# Editing a minibinder against a fibronectin type-III domain

The target is a fibronectin type-III domain-containing protein from Actinomycetes, possibly just one domain of it.

Target sequence: MTVVKSLDTPPAVGNFDDTVLVQISSASYTEGVPEVGVTFVAPTSGRVLITIGGGLRDNGANATRVFMAPQVFEDDSDGTVVLSPTVGQYGIGSAGEQSEFMYYSRTSLLSDLTPGRVYYARVMHQTSNTPGSPTADIACREITVSPA

Starting 65-residue minibinder: MSYSEEFIQRFIDGLEKIFPKSALADLENLSEDNAEFKRLVESFLAWIPDVDEDDLIEALLERAQ

Predicted structure:
């Protein structure tokens, strides 16, 4: 096995997808297609920094706020949820009335993980409402996890 | 014995949920050919610095028996 430890900094892990999700309308958090997530191992501290990002817009036709937030599981997406997506904590959201993509990012601390255990983190998204003619889009979904 | 055995066993428990038993039994091929496995092992060794790679390898081989 070849390890890139020559920089003396534990590597962050992450995932990115440039598929534009168009006309999203779920007012409950969902993972989208493709799913954007990363499997990681909890460090000895039991703490990680999670950074999520994406471009959000409502195209102006029906002012709909767009939200993203991380969700974290033990092991894989069938495992126990250790972080649920929420609007206010760990998440990002559009301001509304955004006809063009605006790019947002947020870093948050997740504590009390079990050192050495495998976890799965993914970005989730939702909208503020479910209009009959959905206008909300998300681009460039990204997540990174680094030891804290 | 060492604190690292506990970390190793937790990690292997997680790997067994991600990779089929037959893949883990063929550790040489998995180590050479599977990018996700390589990344997870690299992350484990980097993020859990108390663990010796040789001890992880021995534990993986023992589980395959």
């Amino acid at each position: 096995m070849t390890v890139v430890k020559s920089l003396d900094t534990p590597p962050a892990v992450g995932n990115f997808d440039d598929t534009v999700l168009v006309q999203i309308s779920s007012a409950s958090y969902t993972e989208g297609v493709p799913e954007v997530g990363v499997t990681f191992v909890a460090p000895t501290s039991g703490r990680v920094l999670i950074t999520i990002g994406g471009g959000l817009r409502d195209n102006g036709a029906n002012a709909t706020r767009v939200f993203m937030a991380p969700q974290v599981f033990e092991d894989d997406s069938d495992g126990t949820v250790v972080l649920s997506p929420t609007v206010g904590q760990y998440g990002i959201g559009s301001a509304g009335e955004q006809s063009e993509f605006m790019y947002y990012s947020r870093t948050s601390l997740l504590s009390d993980l079990t050192p050495g255990r495998v976890y799965y983190a993914r970005v989730m998204h939702q909208t503020s409402n479910t209009p009959g003619s959905p206008t909300a889009d998300i681009a460039c979904r990204e997540i990174t996890v680094s030891p804290a | 014995m060492s604190y690292s055995e506990e970390f190793i066993q937790r990690f292997i428990d997680g790997l067994e949920k991600i990779f089929p038993k037959s893949a883990l039994a063929d550790l040489e091929n998995l180590s050479e050919d599977n990018a996700e496995f390589k990344r997870l092992v690299e992350s484990f060794l980097a993020w859990i610095p108390d663990v010796d790679e040789d001890d992880l390898i021995e534990a993986l081989l023992e589980r395959a028996q």

The binder sits mainly on its first and third helices. From helix 1, Phe7, Arg10, Phe11 and Lys17 meet the target around Val41, Asp75 and Thr114 to Val118. Helix 3 lies along target Thr39 to Thr44, with its Trp47 also reaching Pro11, Val13 and Val145 to Pro147.

All structures and effects on binding described here are computed, not measured. Each candidate is made from the baseline, the best design so far, and only an improvement is carried forward.

## Isoleucine 18 to leucine

Binder Ile18, in helix 1, grazes target Thr39 and Val118. What happens when its isomer, leucine, takes over?

Predicted binding is improved, and this candidate becomes the baseline. Leu18 keeps those light contacts and also brushes target Asp75 and Asp76. Branching farther from the backbone may improve its reach, and leucine generally suits helices better.

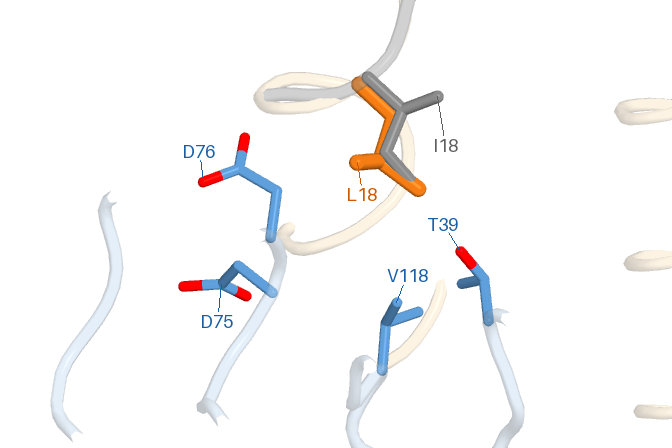
Isoleucine 18 to leucine near target Thr39, Asp75, Asp76 and Val118, with the old side chain gray, the new one orange and the target blue. The close-ups each come from a single predicted structure, whose polar contacts are dashed; the discussion ignores those that don't recur across predictions.

## Phenylalanine 7 to glutamate, alanine 46 to glycine

Binder Phe7 rests against target Pro115, and Ala46, in helix 3, against target Thr9. How do glutamate and glycine fare in their places?

Predicted binding is sharply reduced, with no reliable placement of the binder. Glutamate puts charge against a nonpolar ring, while glycine can loosen a helix. Either could be responsible.

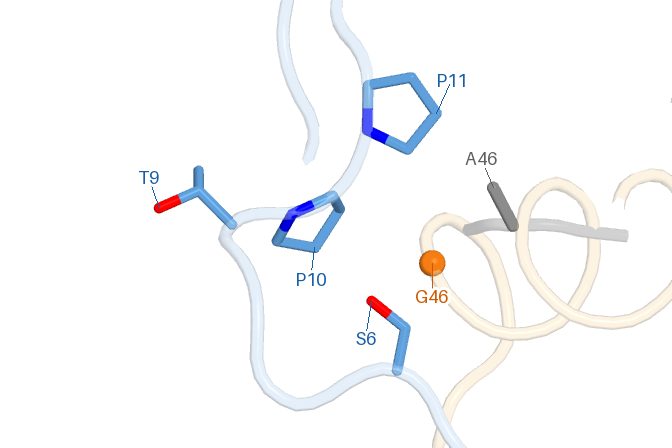
Alanine 46 to glycine near target Ser6, Thr9, Pro10 and Pro11.

## Serine 43 to threonine, isoleucine 48 to valine

Binder Ser43, in helix 3, skims target Thr9 and Val13, while Ile48, in the following loop, lies against target Pro43, Thr44 and Gly116. What comes of adding a methyl group to the first and removing one from the second?

The pair is expected to help, and both edits join the baseline. Binder Thr43 now meets target Val41, Val48 lightly touches target Val41 to Thr44 and Gly116, and binder Phe44 gains contact with Gly116. The nonpolar surfaces may nest better, though neither edit can be credited alone.

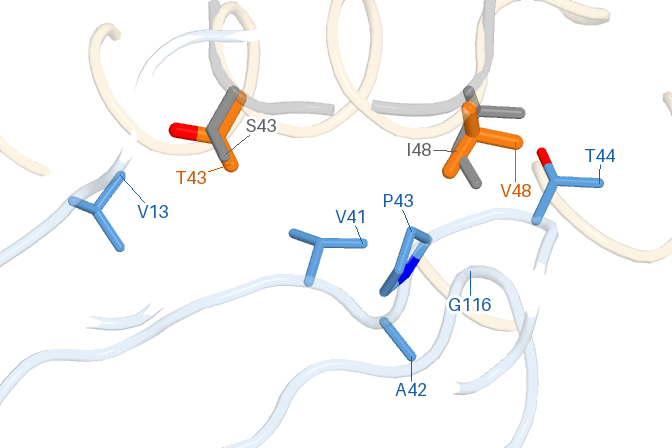
Serine 43 to threonine and isoleucine 48 to valine near target Val13, Val41 to Thr44 and Gly116.

## Phenylalanine 44 to tyrosine, alanine 46 to lysine

In helix 3, binder Phe44 covers target Val41 and Gly116, and Ala46 now touches target Pro11. Do tyrosine and lysine suit these spots?

They are expected to hurt badly, and the model finds no dependable binding position. Both add bulk and polarity against nonpolar surface, so either may be at fault.

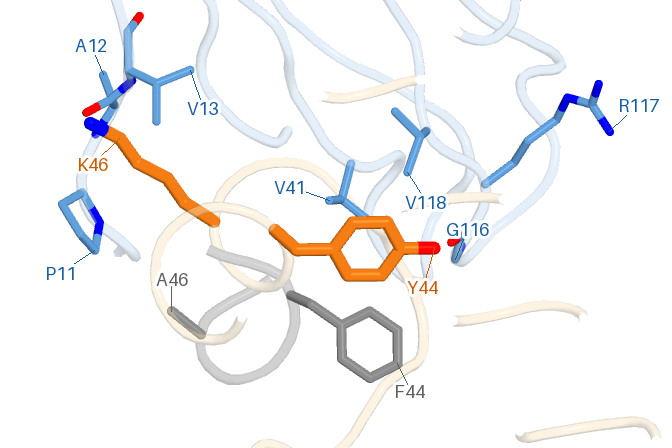
Phenylalanine 44 to tyrosine and alanine 46 to lysine, laid onto the baseline pose near target Pro11, Val41 and Gly116.

## Phenylalanine 44 to tryptophan

What if binder Phe44 alone changes, setting tryptophan's larger ring against target Val41 and Gly116?

Predicted binding is greatly reduced. Trp44 keeps Val41 but loses Gly116. Binder Trp47 gains packing with target Pro11, yet binder Thr43 leaves Val41 and Phe11 loses its backbone hydrogen bond to Gly116. The space seems sized for phenylalanine.

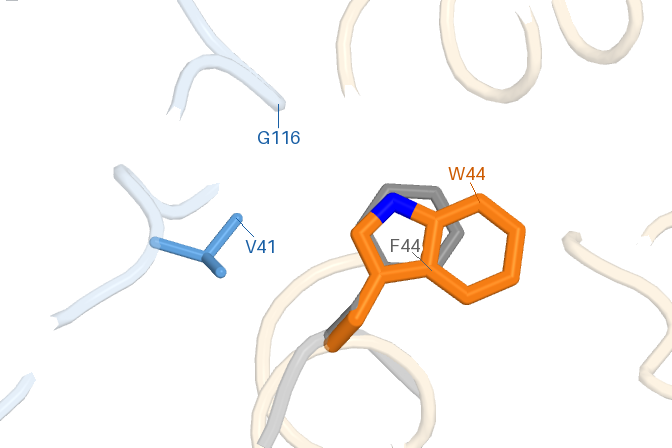
Phenylalanine 44 to tryptophan beside target Val41 and Gly116.

## Phenylalanine 11 to valine

Binder Phe11, in helix 1, presses against target Val41 and Val118, and its backbone hydrogen-bonds to that of Gly116. How does the smaller valine do?

This edit is expected to hurt severely, leaving the binder's position uncertain. Valine is nonpolar too, but probably cannot cover the surface that the flat ring spans.

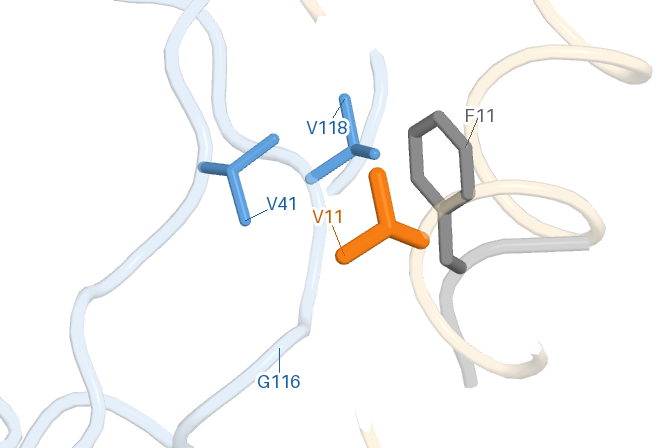
Phenylalanine 11 to valine near target Val41, Gly116 and Val118.

## Asparagine 34 to serine, lysine 38 to arginine

Neither binder Asn34, in a loop, nor Lys38, in helix 3, touches the target consistently. What follows from swapping in serine and arginine?

Predicted binding is reduced by a wide margin, and no convincing complex emerges. The contacts do not explain this; an effect on the binder's own fold is one possibility.

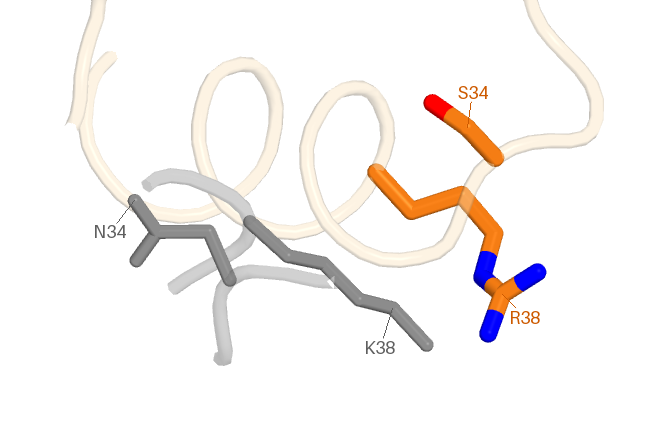
Asparagine 34 to serine and lysine 38 to arginine, laid onto the baseline pose with no target residue close enough to draw.

## Tryptophan 47 to valine

Binder Trp47 nestles among target Ala12, Val13, Phe40, Val41, Pro43 and Val145 to Pro147. It also hydrogen-bonds to the backbone of target Pro11 and, through its own backbone, to that of Thr44. What does valine do here?

It is expected to hurt a great deal. Val47 reaches only target Val41 and Pro43, the hydrogen bonds disappear, and binder Phe11 loses its bond to Gly116. Valine likely leaves much of this pocket empty.

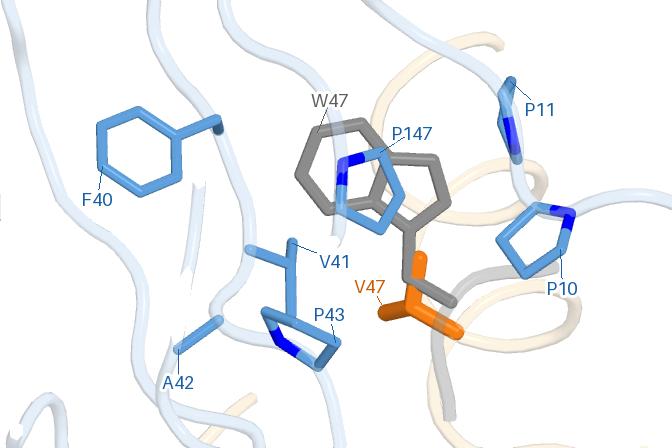
Tryptophan 47 to valine near target Pro10, Pro11, Phe40 to Pro43 and Pro147.

## Phenylalanine 44 to arginine, aspartate 50 to asparagine

Binder Phe44 lies over target Val41 and Gly116, while the loop residue Asp50 just brushes target Thr44. How are arginine and asparagine received?

Predicted binding is steeply reduced, without a trustworthy pose. A long, charged arginine plausibly misfits the nonpolar site, but the asparagine's share is unknown.

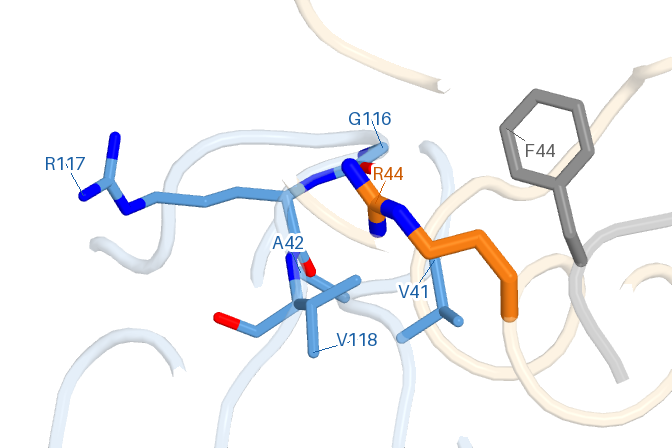
Phenylalanine 44 to arginine, laid onto the baseline pose near target Val41, Ala42 and Gly116 to Val118.

## Proline 49 to lysine

Binder Pro49, in the loop after helix 3, makes only glancing contact with target Thr44. What is the effect of lysine there?

The edit is expected to hurt heavily, and the binder no longer docks reliably. So faint a contact hardly explains that. Proline's rigidity may help hold the loop and nearby Trp47 in place.

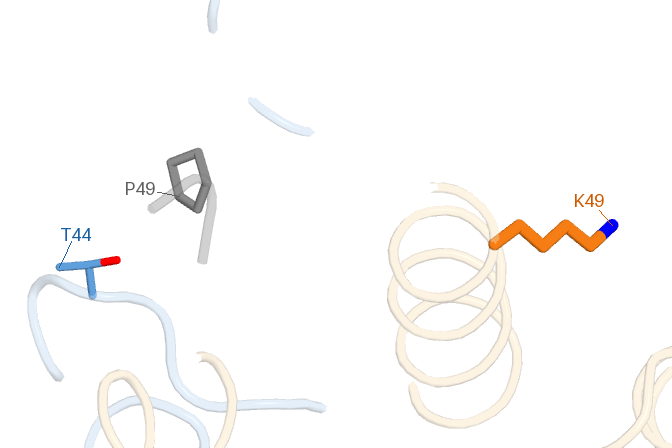
Proline 49 to lysine, laid onto the baseline pose beside target Thr44.

## Phenylalanine 11 to methionine, lysine 17 to arginine

Binder Phe11 covers target Val41 and Val118. Farther along helix 1, Lys17 forms a salt bridge with target Asp75, close to the like-charged Arg117. What do methionine and arginine bring?

Predicted binding is much reduced, and the arrangement of the complex is unresolved. Arginine keeps the charge whereas methionine gives up the ring, which casts suspicion on position 11, though this candidate cannot separate them.

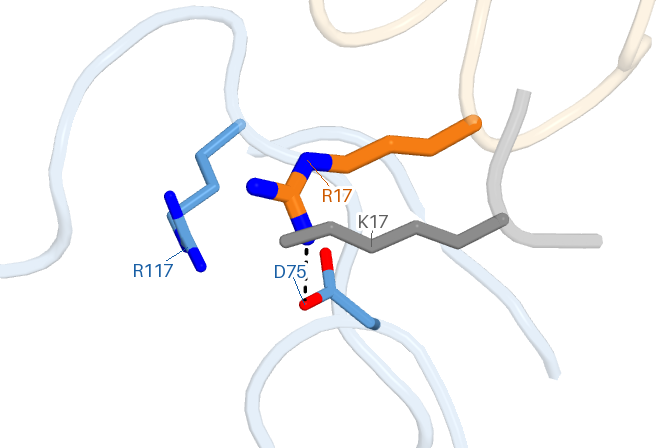
Lysine 17 to arginine near target Asp75 and Arg117.

## Tryptophan 47 to phenylalanine

Binder Trp47 fills the pocket between target Pro11, Phe40 and Pro147. How does a smaller aromatic, phenylalanine, compare?

Predicted binding is strongly reduced, and the binder settles differently. Phe47 touches target Pro10, Val41 to Pro43 and Pro147 and still bonds to Thr44, but loses the hydrogen bond to Pro11. Despite new contacts along helix 3, binder Arg10 and Phe11 lose their hydrogen bonds, and Phe11 leaves Val41. The pocket appears to need tryptophan's size, its ring NH, or both.

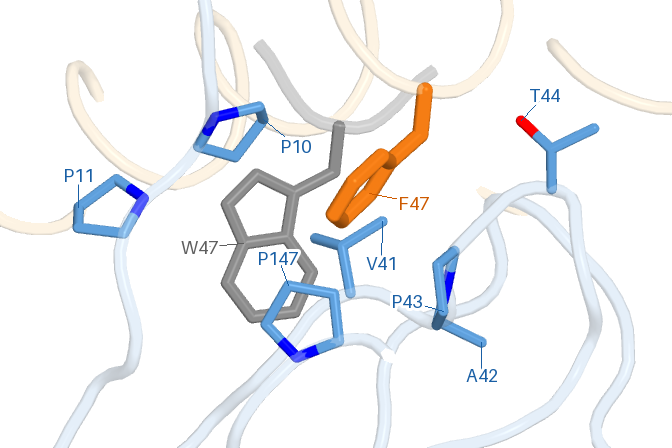
Tryptophan 47 to phenylalanine near target Pro10, Pro11, Val41 to Thr44 and Pro147.

## Arginine 10 to phenylalanine

Binder Arg10, in helix 1, leans on target Thr114 and hydrogen-bonds to the backbone of Pro115. What changes with phenylalanine?

The swap is expected to hurt, though more moderately. Phe10 touches target Thr114 and Arg117, but its ring cannot donate that hydrogen bond, a likely cost. Binder Leu18 also loses target Asp76, and Trp47 loses Ala12.

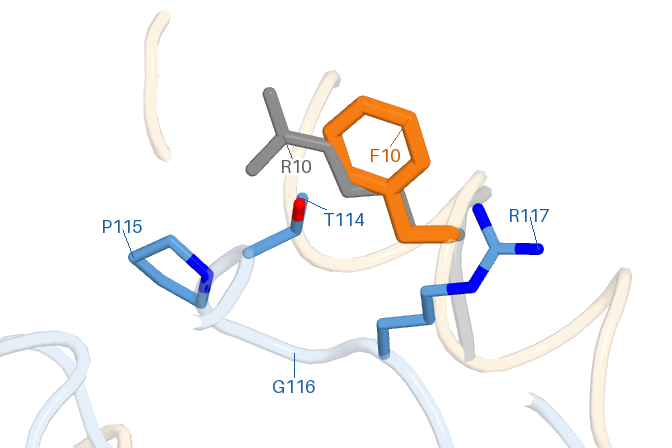
Arginine 10 to phenylalanine beside target Thr114 to Arg117.

## Lysine 17 to arginine

Binder Lys17 pairs with target Asp75. What does arginine do on its own?

Predicted binding is essentially unchanged, so the baseline keeps lysine. Arg17 preserves the salt bridge and is no longer close to target Arg117. Binder Arg10 gains contact with target Gly116 and Arg117, while Phe11 loses its backbone bond. Either positive residue seems to serve, which points to methionine 11 as the trouble in the earlier pair.

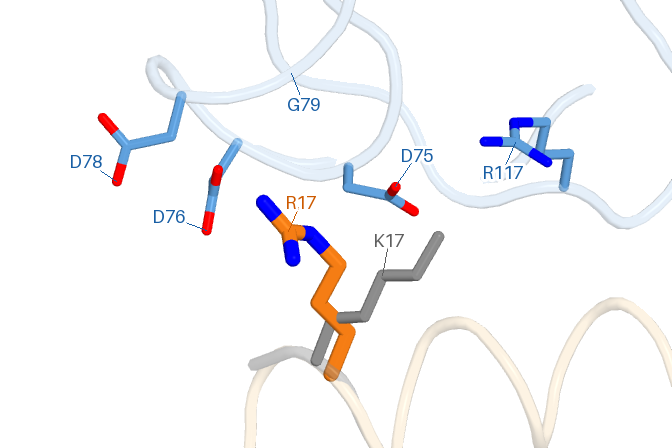
Lysine 17 to arginine near target Asp75, Asp76, Asp78, Gly79 and Arg117.

## Phenylalanine 7 to threonine, lysine 17 to tyrosine

Binder Phe7 contacts target Pro115, and Lys17 bridges to target Asp75. How does helix 1 fare with threonine and tyrosine instead?

Together they are expected to hurt greatly. The binder moves, and neither new residue stays in touch with the target. Binder Phe11 also loses its bond to Gly116, and Leu18 leaves Asp76. Losing the ring, the charge or both may unseat the helix.

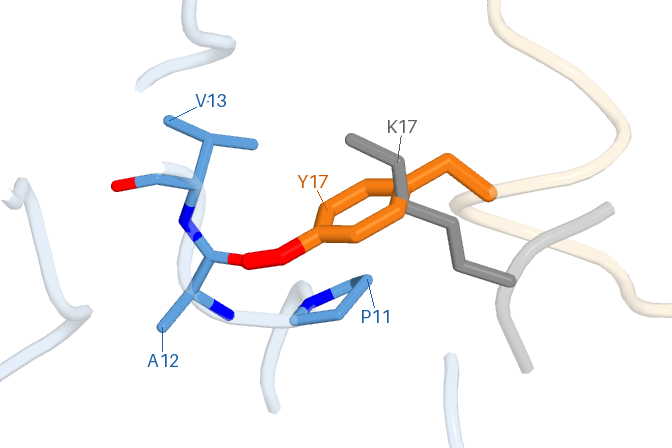
Lysine 17 to tyrosine near target Pro11, Ala12 and Val13, with the old binder laid onto the new pose.

## Phenylalanine 7 to leucine, valine 48 to glycine

Binder Phe7 sits against target Pro115, while Val48 skims target Val41 to Thr44 and Gly116. What results from trimming them to leucine and glycine?

Predicted binding is drastically reduced, and the model cannot settle on a pose. Both edits remove nonpolar surface, and glycine may also slacken the loop, so the cause remains open.

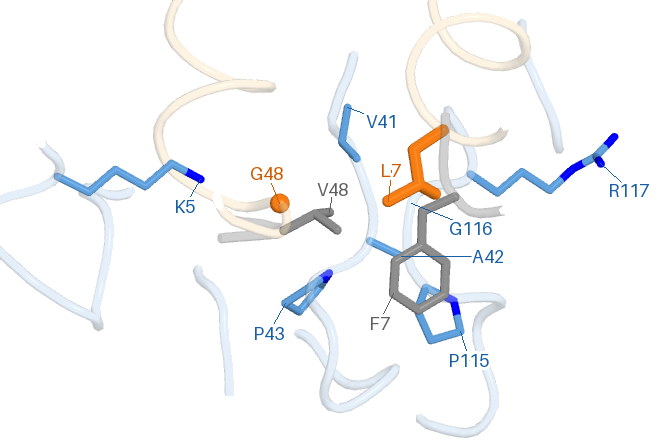
Phenylalanine 7 to leucine and valine 48 to glycine near target Val41 to Pro43 and Pro115 to Arg117.

## Phenylalanine 11 to isoleucine

Binder Phe11 spans target Val41 and Val118. How does isoleucine, one carbon larger than valine, perform?

It is expected to hurt substantially, with no credible docking. Taken with valine and methionine, this suggests that the site needs the ring's shape as well as hydrophobicity.

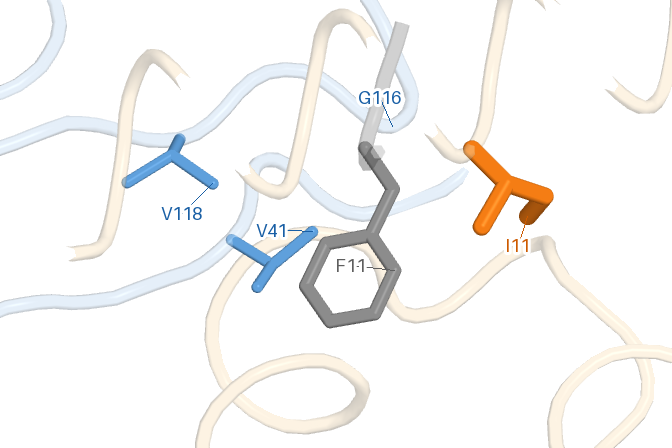
Phenylalanine 11 to isoleucine, laid onto the baseline pose near target Val41, Gly116 and Val118.

## What this target wants

The best design carries isoleucine 18 to leucine, serine 43 to threonine and isoleucine 48 to valine. Its interface is confidently modelled, and predicted binding is greatly improved over the start.

Final sequence: MSYSEEFIQRFIDGLEKLFPKSALADLENLSEDNAEFKRLVETFLAWVPDVDEDDLIEALLERAQ

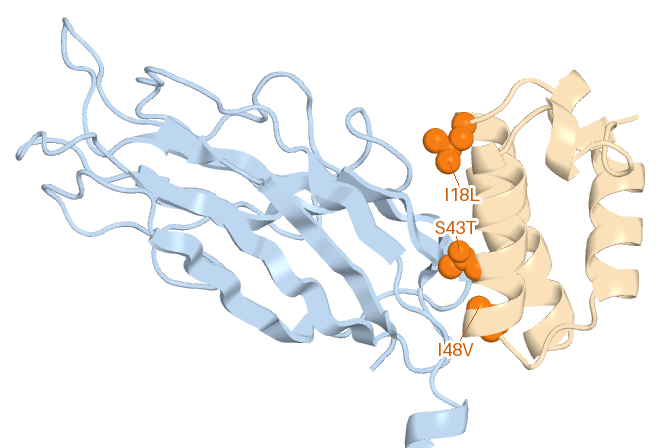
The final complex, with the target pale blue, the binder pale orange and the side chains that differ from the start as orange spheres.

The predictions favor an aromatic center on the binder: tryptophan at 47 for the pocket by target Pro11, Phe40 and Pro147, and phenylalanines at 11 and 44 over target Val41, Gly116 and Val118. Around it, they favor Arg10 bonding to the backbone of target Pro115, lysine or arginine at 17 facing target Asp75, Leu18, and Thr43 together with Val48.

They argue against shrinking binder positions 11 or 47, enlarging 44, or replacing Pro49 with lysine. Keeping binder Phe7, Ala46 and the Asn34 and Lys38 pair also looks prudent, although these were changed only in double edits.